Engineer: The target is a MarR-family transcriptional regulator from Methanobrevibacter, possibly one domain of it. The binder is a 94-residue minibinder.

Target sequence: MGLEDEENVPTIPFISTIHRKYGIFLNHNMKDYNLSFGQYPILIRLYDEGPSTQQNLAKIFQLNESTITRALNKLEEKEYIEKHPDYENKRKNYVKVTPKGAKIAKEVMDYDEQWDKICSENLSEKEFEEFKTTLKKIYSTIVKREEK

Starting binder sequence: MLEKAKELVYEIAENIDDEEKTNELSEELLDIIKNKLSADELAELFKVFIEVAKENGGKILYGAGGAVYFKLYELASAIDDDASKLFEEFEENQ

In silico complex, binder last:
């Protein structure tokens, strides 16, 4: 018996299940690119938005210094990023995507769109756009509560 | 902090039927995971969480424990390539 067969189910079991299935989908598709669930968004951010400091990446992804350093070292070992020290101000050491990393990022950036196609397979374009609009409102509500 | 985090995982599993208690424990654990563990400690904690979840029949994933699980996986997979294998193996058996 699935969640969809139960009356008055709250939202969180659906969200949790869909998120777990996304994780499995991403793991499967990232194997050929030597990327992990946690590494993928860092690479895409650097590709999309350009170079960033290690400190700023830690802030964006809500990672402590040890964790962001180790994650970036993994991406550097794979030659997907490179680090550029600022010898005058070490707080401004920054990270950028390599040509190899950019090629990988370009090839994998469509997987979130592919996931959206799977999710919307039985929805009209209008239904899916309305869903995304509603989701953004919920997201904004939750983020505002954390700021308080 | 790793040993404290492990204790919290065990306590959540032991108190799974007490929603108020598990919410409190999960909030404390989430703060530790986000702010107070090294990369090596995060990787180790993820292994511990998975083992507890297996012994617990997956019940620790309900409610607040599920939020901890996913945040821990996100962090562990960023720094430990083997975390993805552990995640996939566990999820295939749920």
């Amino acid at each position: 018996m699935g969640l969809e067969d139960e009356e008055n189910v709250p939202t969180i079991p659906f969200i949790s299940t869909i998120h777990r299935k996304y994780g499995i989908f991403l793991n499967h598709n990232m194997k050929d690119y030597n990327l992990s669930f946690g590494q993928y968004p860092i690479l895409i951010r650097l590709y999309d938005e350009g170079p960033s400091t290690q400190q700023n990446l830690a802030k964006i992804f809500q990672l402590n210094e040890s964790t962001i350093t180790r994650a970036l070292n993994k991406l550097e070992e794979k030659e997907y990023i490179e680090k550029h020290p600022d010898y005058e101000n070490k707080r401004k050491n920054y990270v950028k995507v390599t040509p190899k990393g950019a090629k990988i990022a370009k090839e994998v950036m469509d997987y979130d769109e592919q996931w959206d196609k799977i999710c919307s397979e039985n929805l009209s374009e209008k239904e899916f756009e309305e869903f995304k609009t509603t989701l953004k409102k919920i997201y904004s509500t939750i983020v505002k509560r954390e700021e308080k | 902090m790793l040993e404290k985090a492990k204790e919290l995982v065990y306590e959540i599993a032991e108190n799974i039927d007490d929603e108020e208690k598990t919410n409190e424990l999960s909030e404390e654990l989430l703060d530790i995971i986000k702010n107070k563990l090294s990369a090596d400690e995060l990787a180790e904690l993820f292994k511990v969480f998975i083992e507890v979840a297996k012994e617990n029949g997956g019940k620790i994933l309900y409610g607040a424990g599920g939020a901890v699980y996913f945040k821990l996986y996100e962090l562990a997979s960023a720094i430990d390539d083997d975390a993805s294998k552990l995640f996939e193996e566990f999820e295939e058996n749920q």

Analyst: The structures are computed models, and every effect on binding discussed here comes from a computed interface score, not from an experiment.

Engineer: The first variant is alanine 39 to proline, at the start of the binder's helix 3. Alanine's backbone hydrogen-bonds to the target's Ser66, and the residue packs on the target's Arg70. If this change went into the binder, would the complex with the target be more or less stable?

Analyst: More stable, by prediction, so it becomes the current lead. Pro39 loses the backbone hydrogen bond but packs on both Ser66 and Arg70. Proline is often well tolerated at the start of a helix, and its larger nonpolar surface may make up for the lost bond.

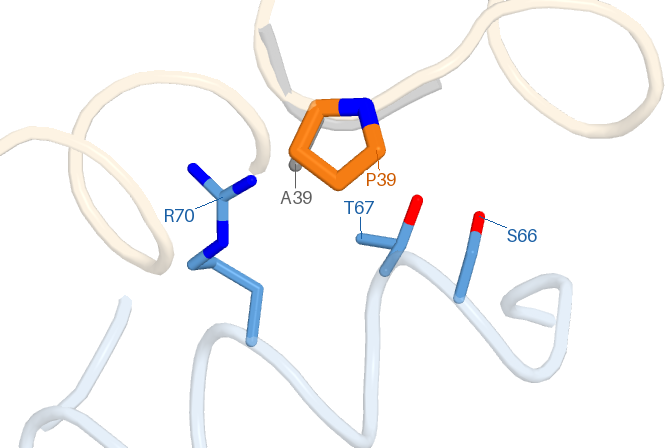
Alanine 39 to proline, with the old side chain in gray, the new one in orange, and the target's Ser66, Thr67 and Arg70 in blue. Here and below, any dashes link polar atoms that lie close in one sampled model; the discussion ignores those that don't recur across predictions.

Engineer: Next, two changes together on helix 4: phenylalanine 70 to methionine and serine 77 to phenylalanine. Phe70 packs on the target's His19 and Arg20. Ser77 makes a backbone hydrogen bond to Ser36, and its side chain hydrogen-bonds to the backbone of Gly38. Would you expect the pair to destabilise the binder–target complex?

Analyst: Yes, the complex is predicted to be strongly destabilised, and the current lead stays. The model no longer places the binder with confidence, so there are no new contacts to trust. A large nonpolar ring in place of a small hydrogen-bonding serine is a plausible culprit, but this variant alone can't separate the two changes.

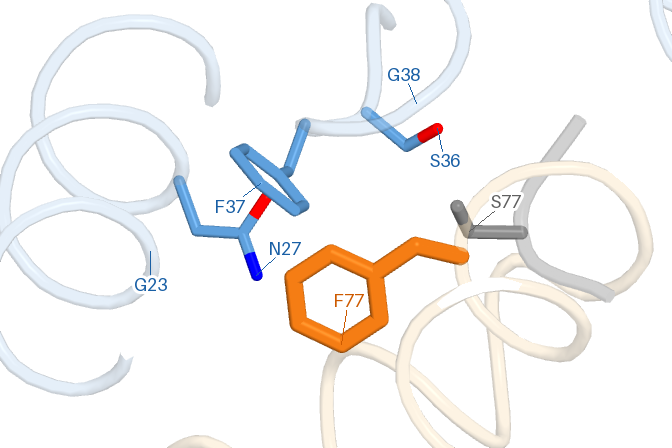
Serine 77 to phenylalanine, shown with the target's Gly23, Asn27, Ser36, Phe37 and Gly38.

Engineer: Now glutamine 94 to glutamate, the binder's last residue, in a loop. Gln94 makes only slight contact with the target's Arg20. Does this change make the association less stable?

Analyst: No, predicted stability is about the same, and the current lead is kept. Glu94 still only grazes Arg20. Opposite charges could attract here, but the model shows no salt bridge, which may be why little is gained. Elsewhere, the binder's Phe70 picks up packing on Gly23 while Glu91 loses its packing on Arg20.

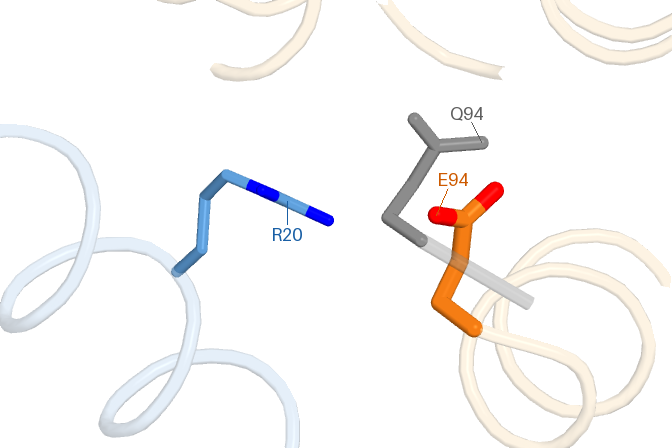
Glutamine 94 to glutamate, shown with the target's Arg20.

Engineer: Take phenylalanine 70 to methionine by itself, then, with Ser77 left alone. The ring packs on the target's His19 and Arg20. Would the complex be more or less stable?

Analyst: More stable, according to the model, and this is the new current lead. Met70 keeps His19 and Arg20 and adds packing on Phe37, although Glu91 loses its packing on Arg20. Methionine's flexible, nonpolar chain may suit this mixed surface better than a rigid ring. The result also clears this change of blame for the earlier pair: with Met70 in place, it is Phe77 that the predictions count against.

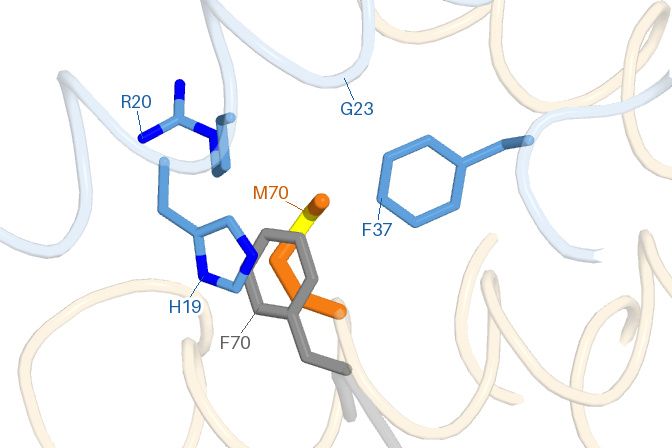
Phenylalanine 70 to methionine, shown with the target's His19, Arg20, Gly23 and Phe37.

Engineer: On helix 5, serine 84 to tyrosine and phenylalanine 87 to glutamate, together. Ser84 hydrogen-bonds to the target's Asn27 through both backbone and side chain. Phe87 packs on Gly23 and Ile24. Would you expect these to destabilise the complex?

Analyst: Yes, the complex is expected to be much less stable, so the current lead stands. Tyr84 packs on Asn27 and Lys31 but makes neither hydrogen bond, and Glu87 keeps only Ile24. Two gains elsewhere don't rescue it: Lys71 hydrogen-bonds to the backbone of Phe61, and Glu91 forms a salt bridge with Lys21. A charged side chain is a poor match for nonpolar Ile24, though the two changes can't be told apart.

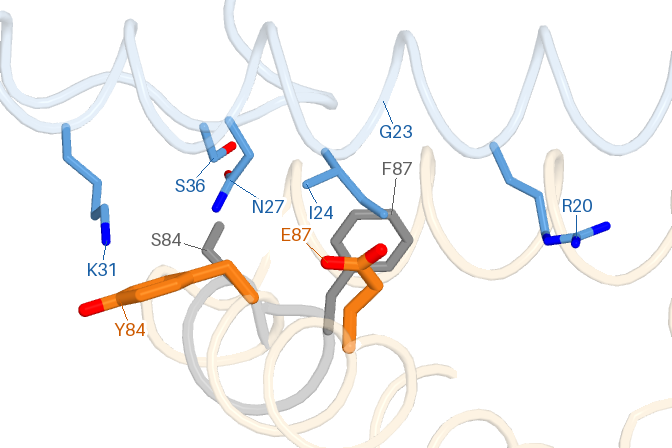
Serine 84 to tyrosine and phenylalanine 87 to glutamate, shown with the target's Arg20, Gly23, Ile24, Asn27, Lys31 and Ser36.

Engineer: The same two positions again, now serine 84 to aspartate and phenylalanine 87 to tyrosine. The old contacts are those just described: hydrogen bonds to Asn27 from Ser84, packing on Gly23 and Ile24 from Phe87. Does this pair make the association less stable?

Analyst: No, the association is predicted to become more stable, and the pair enters the current lead. Asp84 keeps the backbone hydrogen bond to Asn27, packs on Asn27 and Ser36, and its side chain bonds to the backbone of Phe37. Tyr87 keeps the packing and adds a side-chain hydrogen bond to the backbone of Arg20. Nearby, Leu61 gains a backbone bond to Ser16, and Ser77 gains bonds to Ser36 and the backbone of Phe37, while Asp81 loses Gln39 and Lys78. Added polar contacts without lost packing may explain the gain, but the credit belongs to the pair.

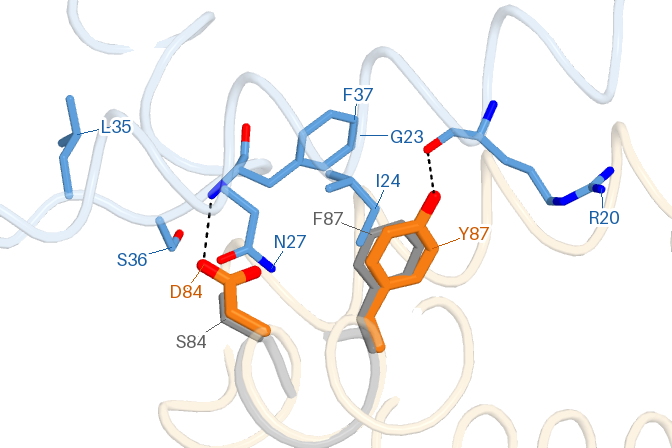
Serine 84 to aspartate and phenylalanine 87 to tyrosine, shown with the target's Arg20, Gly23, Ile24, Asn27, Leu35, Ser36 and Phe37.

Engineer: Isoleucine 79 to leucine, on helix 4. Ile79 packs on the target's Thr67, Arg70 and Ala71. More or less stable?

Analyst: Less stable, by prediction, and the current lead is unchanged. Leu79 touches the same three residues, but Pro39 loses its packing on Ser66 and Asp81 its salt bridge with Lys74. The two side chains are equal in size and polarity, so the difference may lie in their branching.

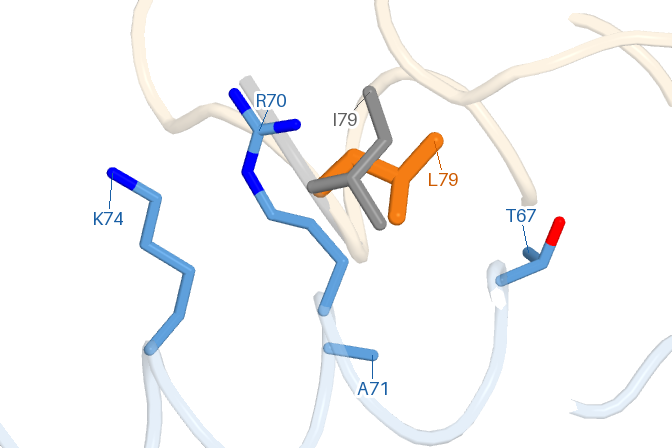
Isoleucine 79 to leucine, shown with the target's Thr67, Arg70, Ala71 and Lys74.

Engineer: Back to helix 5, with tyrosine 87 to leucine. Tyr87 hydrogen-bonds to the backbone of the target's Arg20 and packs on Gly23 and Ile24. Would you expect this to destabilise the complex?

Analyst: Yes, the modelled complex is far less stable, and the current lead holds. Leu87 packs on Arg20 and Ile24, but it can't make the hydrogen bond and it loses Gly23. Lys34 also loses its bonds to Gln62 and Asn64, and Leu42 its packing on Thr67. New polar contacts from Asp81 to Gln39 and Lys78, and from Glu91 to Lys21, don't compensate. Losing both the ring and its polar group is the likely problem.

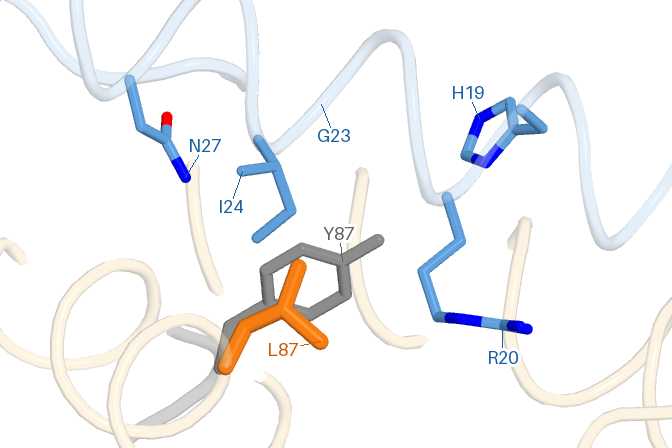
Tyrosine 87 to leucine, shown with the target's His19, Arg20, Gly23, Ile24 and Asn27.

Engineer: Methionine 70 to tyrosine. Met70 packs on the target's His19, Arg20 and Phe37. Does putting a ring back here make the association less stable?

Analyst: Yes, much less stable in the predictions, so Met70 stays in the current lead. Tyr70 still packs on His19 and Phe37 but loses Arg20. Leu61 loses its backbone bond to Ser16, and Tyr73 its hydrogen bond to Asn27. A stiff, bulky ring may adapt less well than methionine, and tyrosine's polar group finds no hydrogen bond with the target.

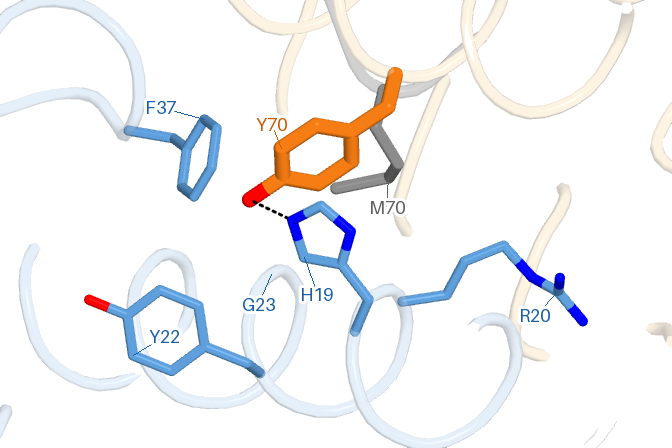
Methionine 70 to tyrosine, shown with the target's His19, Arg20, Tyr22, Gly23 and Phe37.

Engineer: A pair: lysine 34 to tryptophan on helix 2, and leucine 61 to phenylalanine in a loop. Lys34 hydrogen-bonds to the target's Gln62 and packs on it, and its backbone bonds to the backbone of Asn64. Leu61 packs on Arg20 and makes a backbone hydrogen bond to Ser16. More or less stable?

Analyst: Far less stable, by prediction, and the current lead stays. Trp34 has only faint contact with Gln62 and Asn64, while Phe61 keeps Arg20 but not the bond to Ser16. Tyr73 loses Asn27, and Asp81 trades Lys74 for Lys78. Swapping lysine for a large, mostly nonpolar ring probably costs polar contacts, but the loss can't be assigned to either change alone.

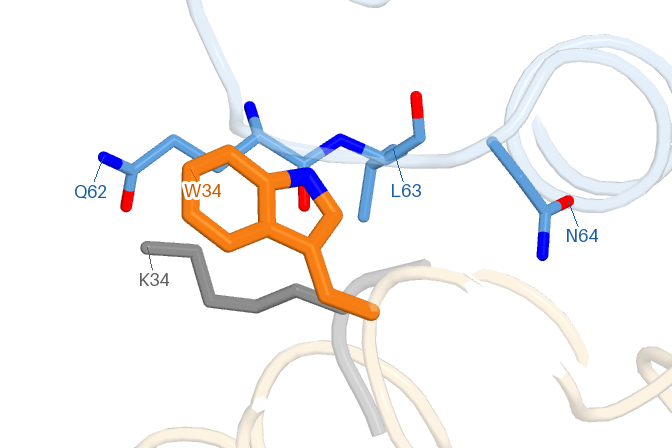
Lysine 34 to tryptophan, shown with the target's Gln62, Leu63 and Asn64.

Engineer: Proline 39 to aspartate, then. Pro39 packs on the target's Ser66 and Arg70, and an acid could pair with that arginine. Would you expect this to destabilise the complex?

Analyst: Yes, the complex is likely destabilised, and by a large margin in the model. The current lead keeps Pro39. Asp39 does form the salt bridge with Arg70 and packs on it, but contact with Ser66 goes, as does Leu42's packing on Thr67. The binder's Asp40 already pairs with Arg70, so a second acid may add little. The contacts don't fully explain so large a drop.

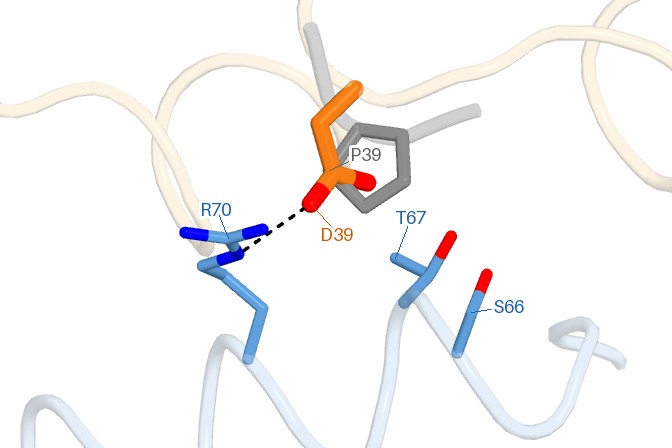
Proline 39 to aspartate, shown with the target's Ser66, Thr67 and Arg70.

Engineer: Asparagine 35 to glutamine, on helix 2. Asn35 has only a glancing contact with the target's Asn64. Does this make the association less stable?

Analyst: No, computed stability is about the same, and the current lead is retained. That is despite several new contacts: Gln35's side chain bonds to the backbone of Gln62, its backbone bonds to Asn64, and it packs on Leu63, as does Lys34. The contacts don't show why these bring no benefit.

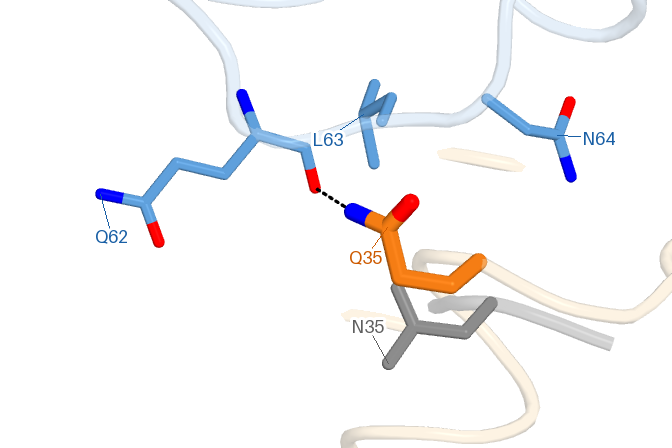
Asparagine 35 to glutamine, shown with the target's Gln62, Leu63 and Asn64.

Engineer: What about a nonpolar residue there, asparagine 35 to valine? The starting point is the same light touch on Asn64. Would the complex be more or less stable?

Analyst: About equally stable, by prediction, so nothing is carried forward. Val35 gains a backbone hydrogen bond to Asn64, and Lys34 packs on Leu63. With a polar and a nonpolar replacement both neutral, this position seems tolerant of side-chain polarity.

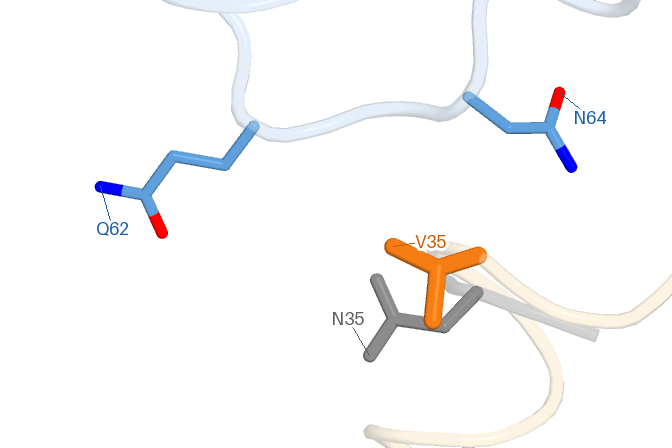
Asparagine 35 to valine, shown with the target's Gln62 and Asn64.

Engineer: Tyrosine 62 to phenylalanine, in the loop before helix 4. Tyr62 lightly touches the target's Ser16, Thr17 and Arg20. Would you expect this to destabilise the complex?

Analyst: No, predicted stability likely stays the same, and the current lead remains. Phe62 packs on Pro13 instead. Tyr62's polar group had no hydrogen bond to the target, so removing it probably costs little.

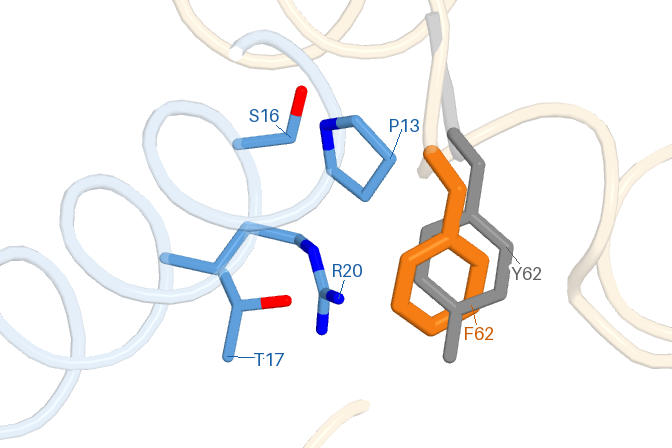
Tyrosine 62 to phenylalanine, shown with the target's Pro13, Ser16, Thr17 and Arg20.

Engineer: Next door, leucine 61 to glutamine. Leu61 packs on the target's Arg20, and its backbone hydrogen-bonds to Ser16. Does this change make the association less stable?

Analyst: Yes, less stable in the predictions, and Leu61 stays in the current lead. Gln61 loses the Ser16 bond and only skims Arg20. Tyr62 now packs on Arg20, but Glu91 stops doing so, and Lys34 loses its bond to Gln62. Asp81 swaps Lys74 for Gln39 and Lys78. A polar side chain probably replaces leucine's nonpolar packing poorly.

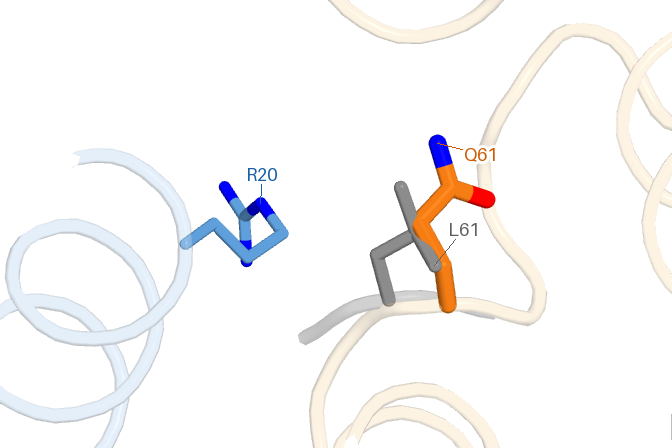
Leucine 61 to glutamine, shown with the target's Arg20.

Engineer: Tyrosine 87 to tryptophan keeps an aromatic ring on helix 5. Tyr87 bonds to the backbone of the target's Arg20 and packs on Gly23 and Ile24. More or less stable?

Analyst: Far less stable, the model predicts, so the current lead keeps Tyr87. Trp87 still packs on Gly23 and Ile24, but the bond to Arg20 is gone. Leu61 loses both Ser16 and Arg20, and Glu91 its packing on Arg20. Asp81 gains a salt bridge with Lys78. Tryptophan's greater bulk may disturb its neighbours.

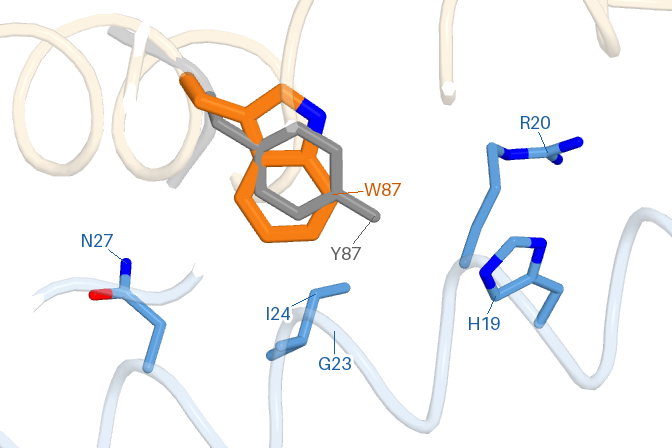
Tyrosine 87 to tryptophan, shown with the target's His19, Arg20, Gly23, Ile24 and Asn27.

Engineer: Leucine 61 to lysine. The leucine packs on the target's Arg20 and bonds to Ser16 through its backbone. Would you expect a positive charge here to destabilise the complex?

Analyst: Yes, the complex is likely destabilised, by prediction, and the current lead stays. Lys61 still packs on Arg20 but loses Ser16. Met70 loses Phe37 and Tyr73 loses Asn27, against gains of Tyr62 packing on Arg20 and an Asp81 salt bridge with Lys78. Two positive charges close together probably repel.

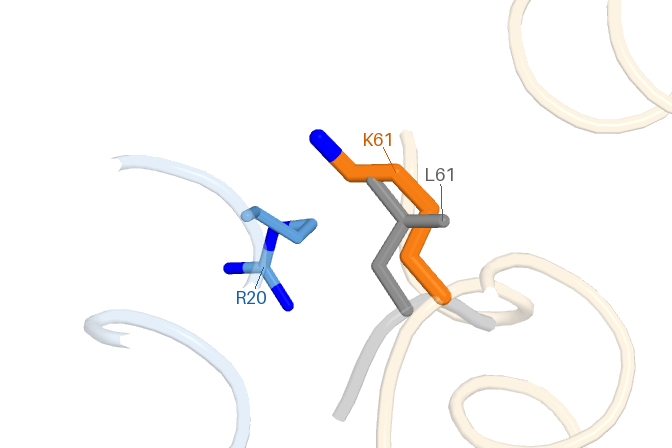
Leucine 61 to lysine, shown with the target's Arg20.

Engineer: And methionine 70 to aspartate? Met70 packs on the target's His19, Arg20 and Phe37. Does an acid facing that arginine make the association less stable?

Analyst: Yes, the association is predicted to become less stable, so the current lead is unchanged. Asp70 forms a salt bridge with Arg20 and still packs on His19, but Phe37 is lost. Lys34 loses Gln62 and Asn64, and Leu61's backbone bond moves from Ser16 to Arg20. Asp81 gains Gln39 and Lys78. Glu91 already pairs with Arg20, so the new charge may not repay the lost nonpolar packing.

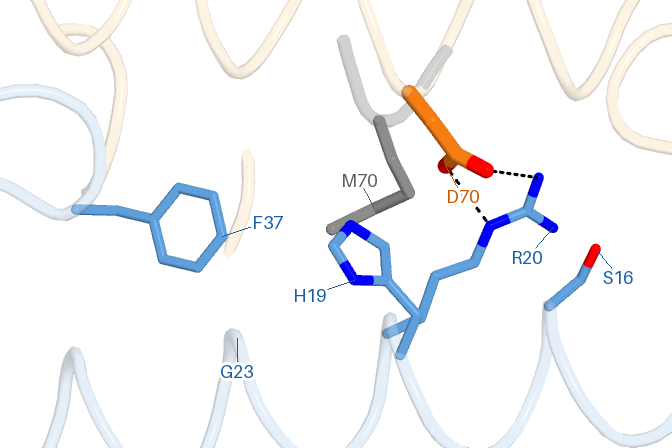
Methionine 70 to aspartate, shown with the target's Ser16, His19, Arg20, Gly23 and Phe37.

Engineer: Which design comes out best overall?

Analyst: The one with proline 39, methionine 70, aspartate 84 and tyrosine 87. It is predicted to bind far more stably than the starting design.

Final binder sequence: MLEKAKELVYEIAENIDDEEKTNELSEELLDIIKNKLSPDELAELFKVFIEVAKENGGKILYGAGGAVYMKLYELASAIDDDADKLYEEFEENQ

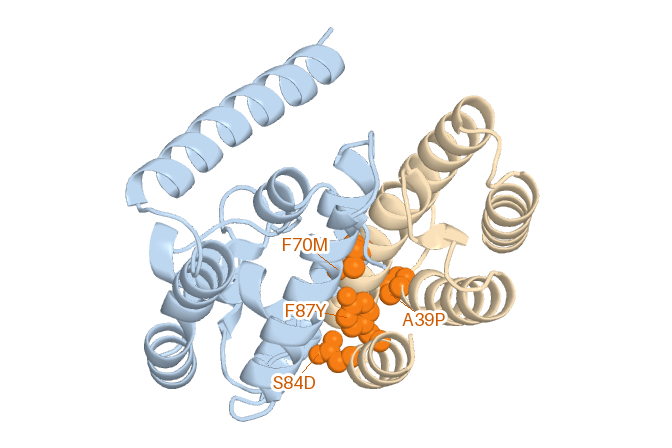
The whole final complex, with the target in pale blue, the binder in pale orange, and the side chains that differ from the start as orange spheres.

Engineer: What does this target want from a binder?

Analyst: The predictions favor nonpolar contact first, with hydrogen bonds placed around it. Position 70 wants flexible, nonpolar methionine against His19, Arg20 and Phe37; phenylalanine, tyrosine and aspartate all fare worse. Position 87 wants tyrosine, which packs on Gly23 and Ile24 and also bonds to the backbone of Arg20. Leucine and tryptophan each fall far behind there, while glutamate was tried only in a pair.

Position 39 favors proline over alanine, and strongly over aspartate. Position 79 prefers isoleucine to leucine. Position 61 wants leucine, not glutamine or lysine. Position 77 should stay a small, hydrogen-bonding serine near Ser36 and Gly38, since phenylalanine is predicted to be very costly there.

Engineer: And what remains uncertain?

Analyst: Aspartate 84 looks good, but only together with tyrosine 87. Lysine 34 appears useful at Gln62 and Asn64, though its replacement was tested only alongside a change at 61. Positions 35, 62 and 94 tolerate the changes tried. The salt bridges from Asp40 to Arg70, Glu88 to Lys31 and Glu91 to Arg20 are present in the final model, but their residues were never varied.

The thing to avoid is trading nonpolar packing for charge. New acids at 39 and 70 do reach their arginines, yet both are predicted to weaken the complex. A new salt bridge or hydrogen bond is no guarantee of a better design.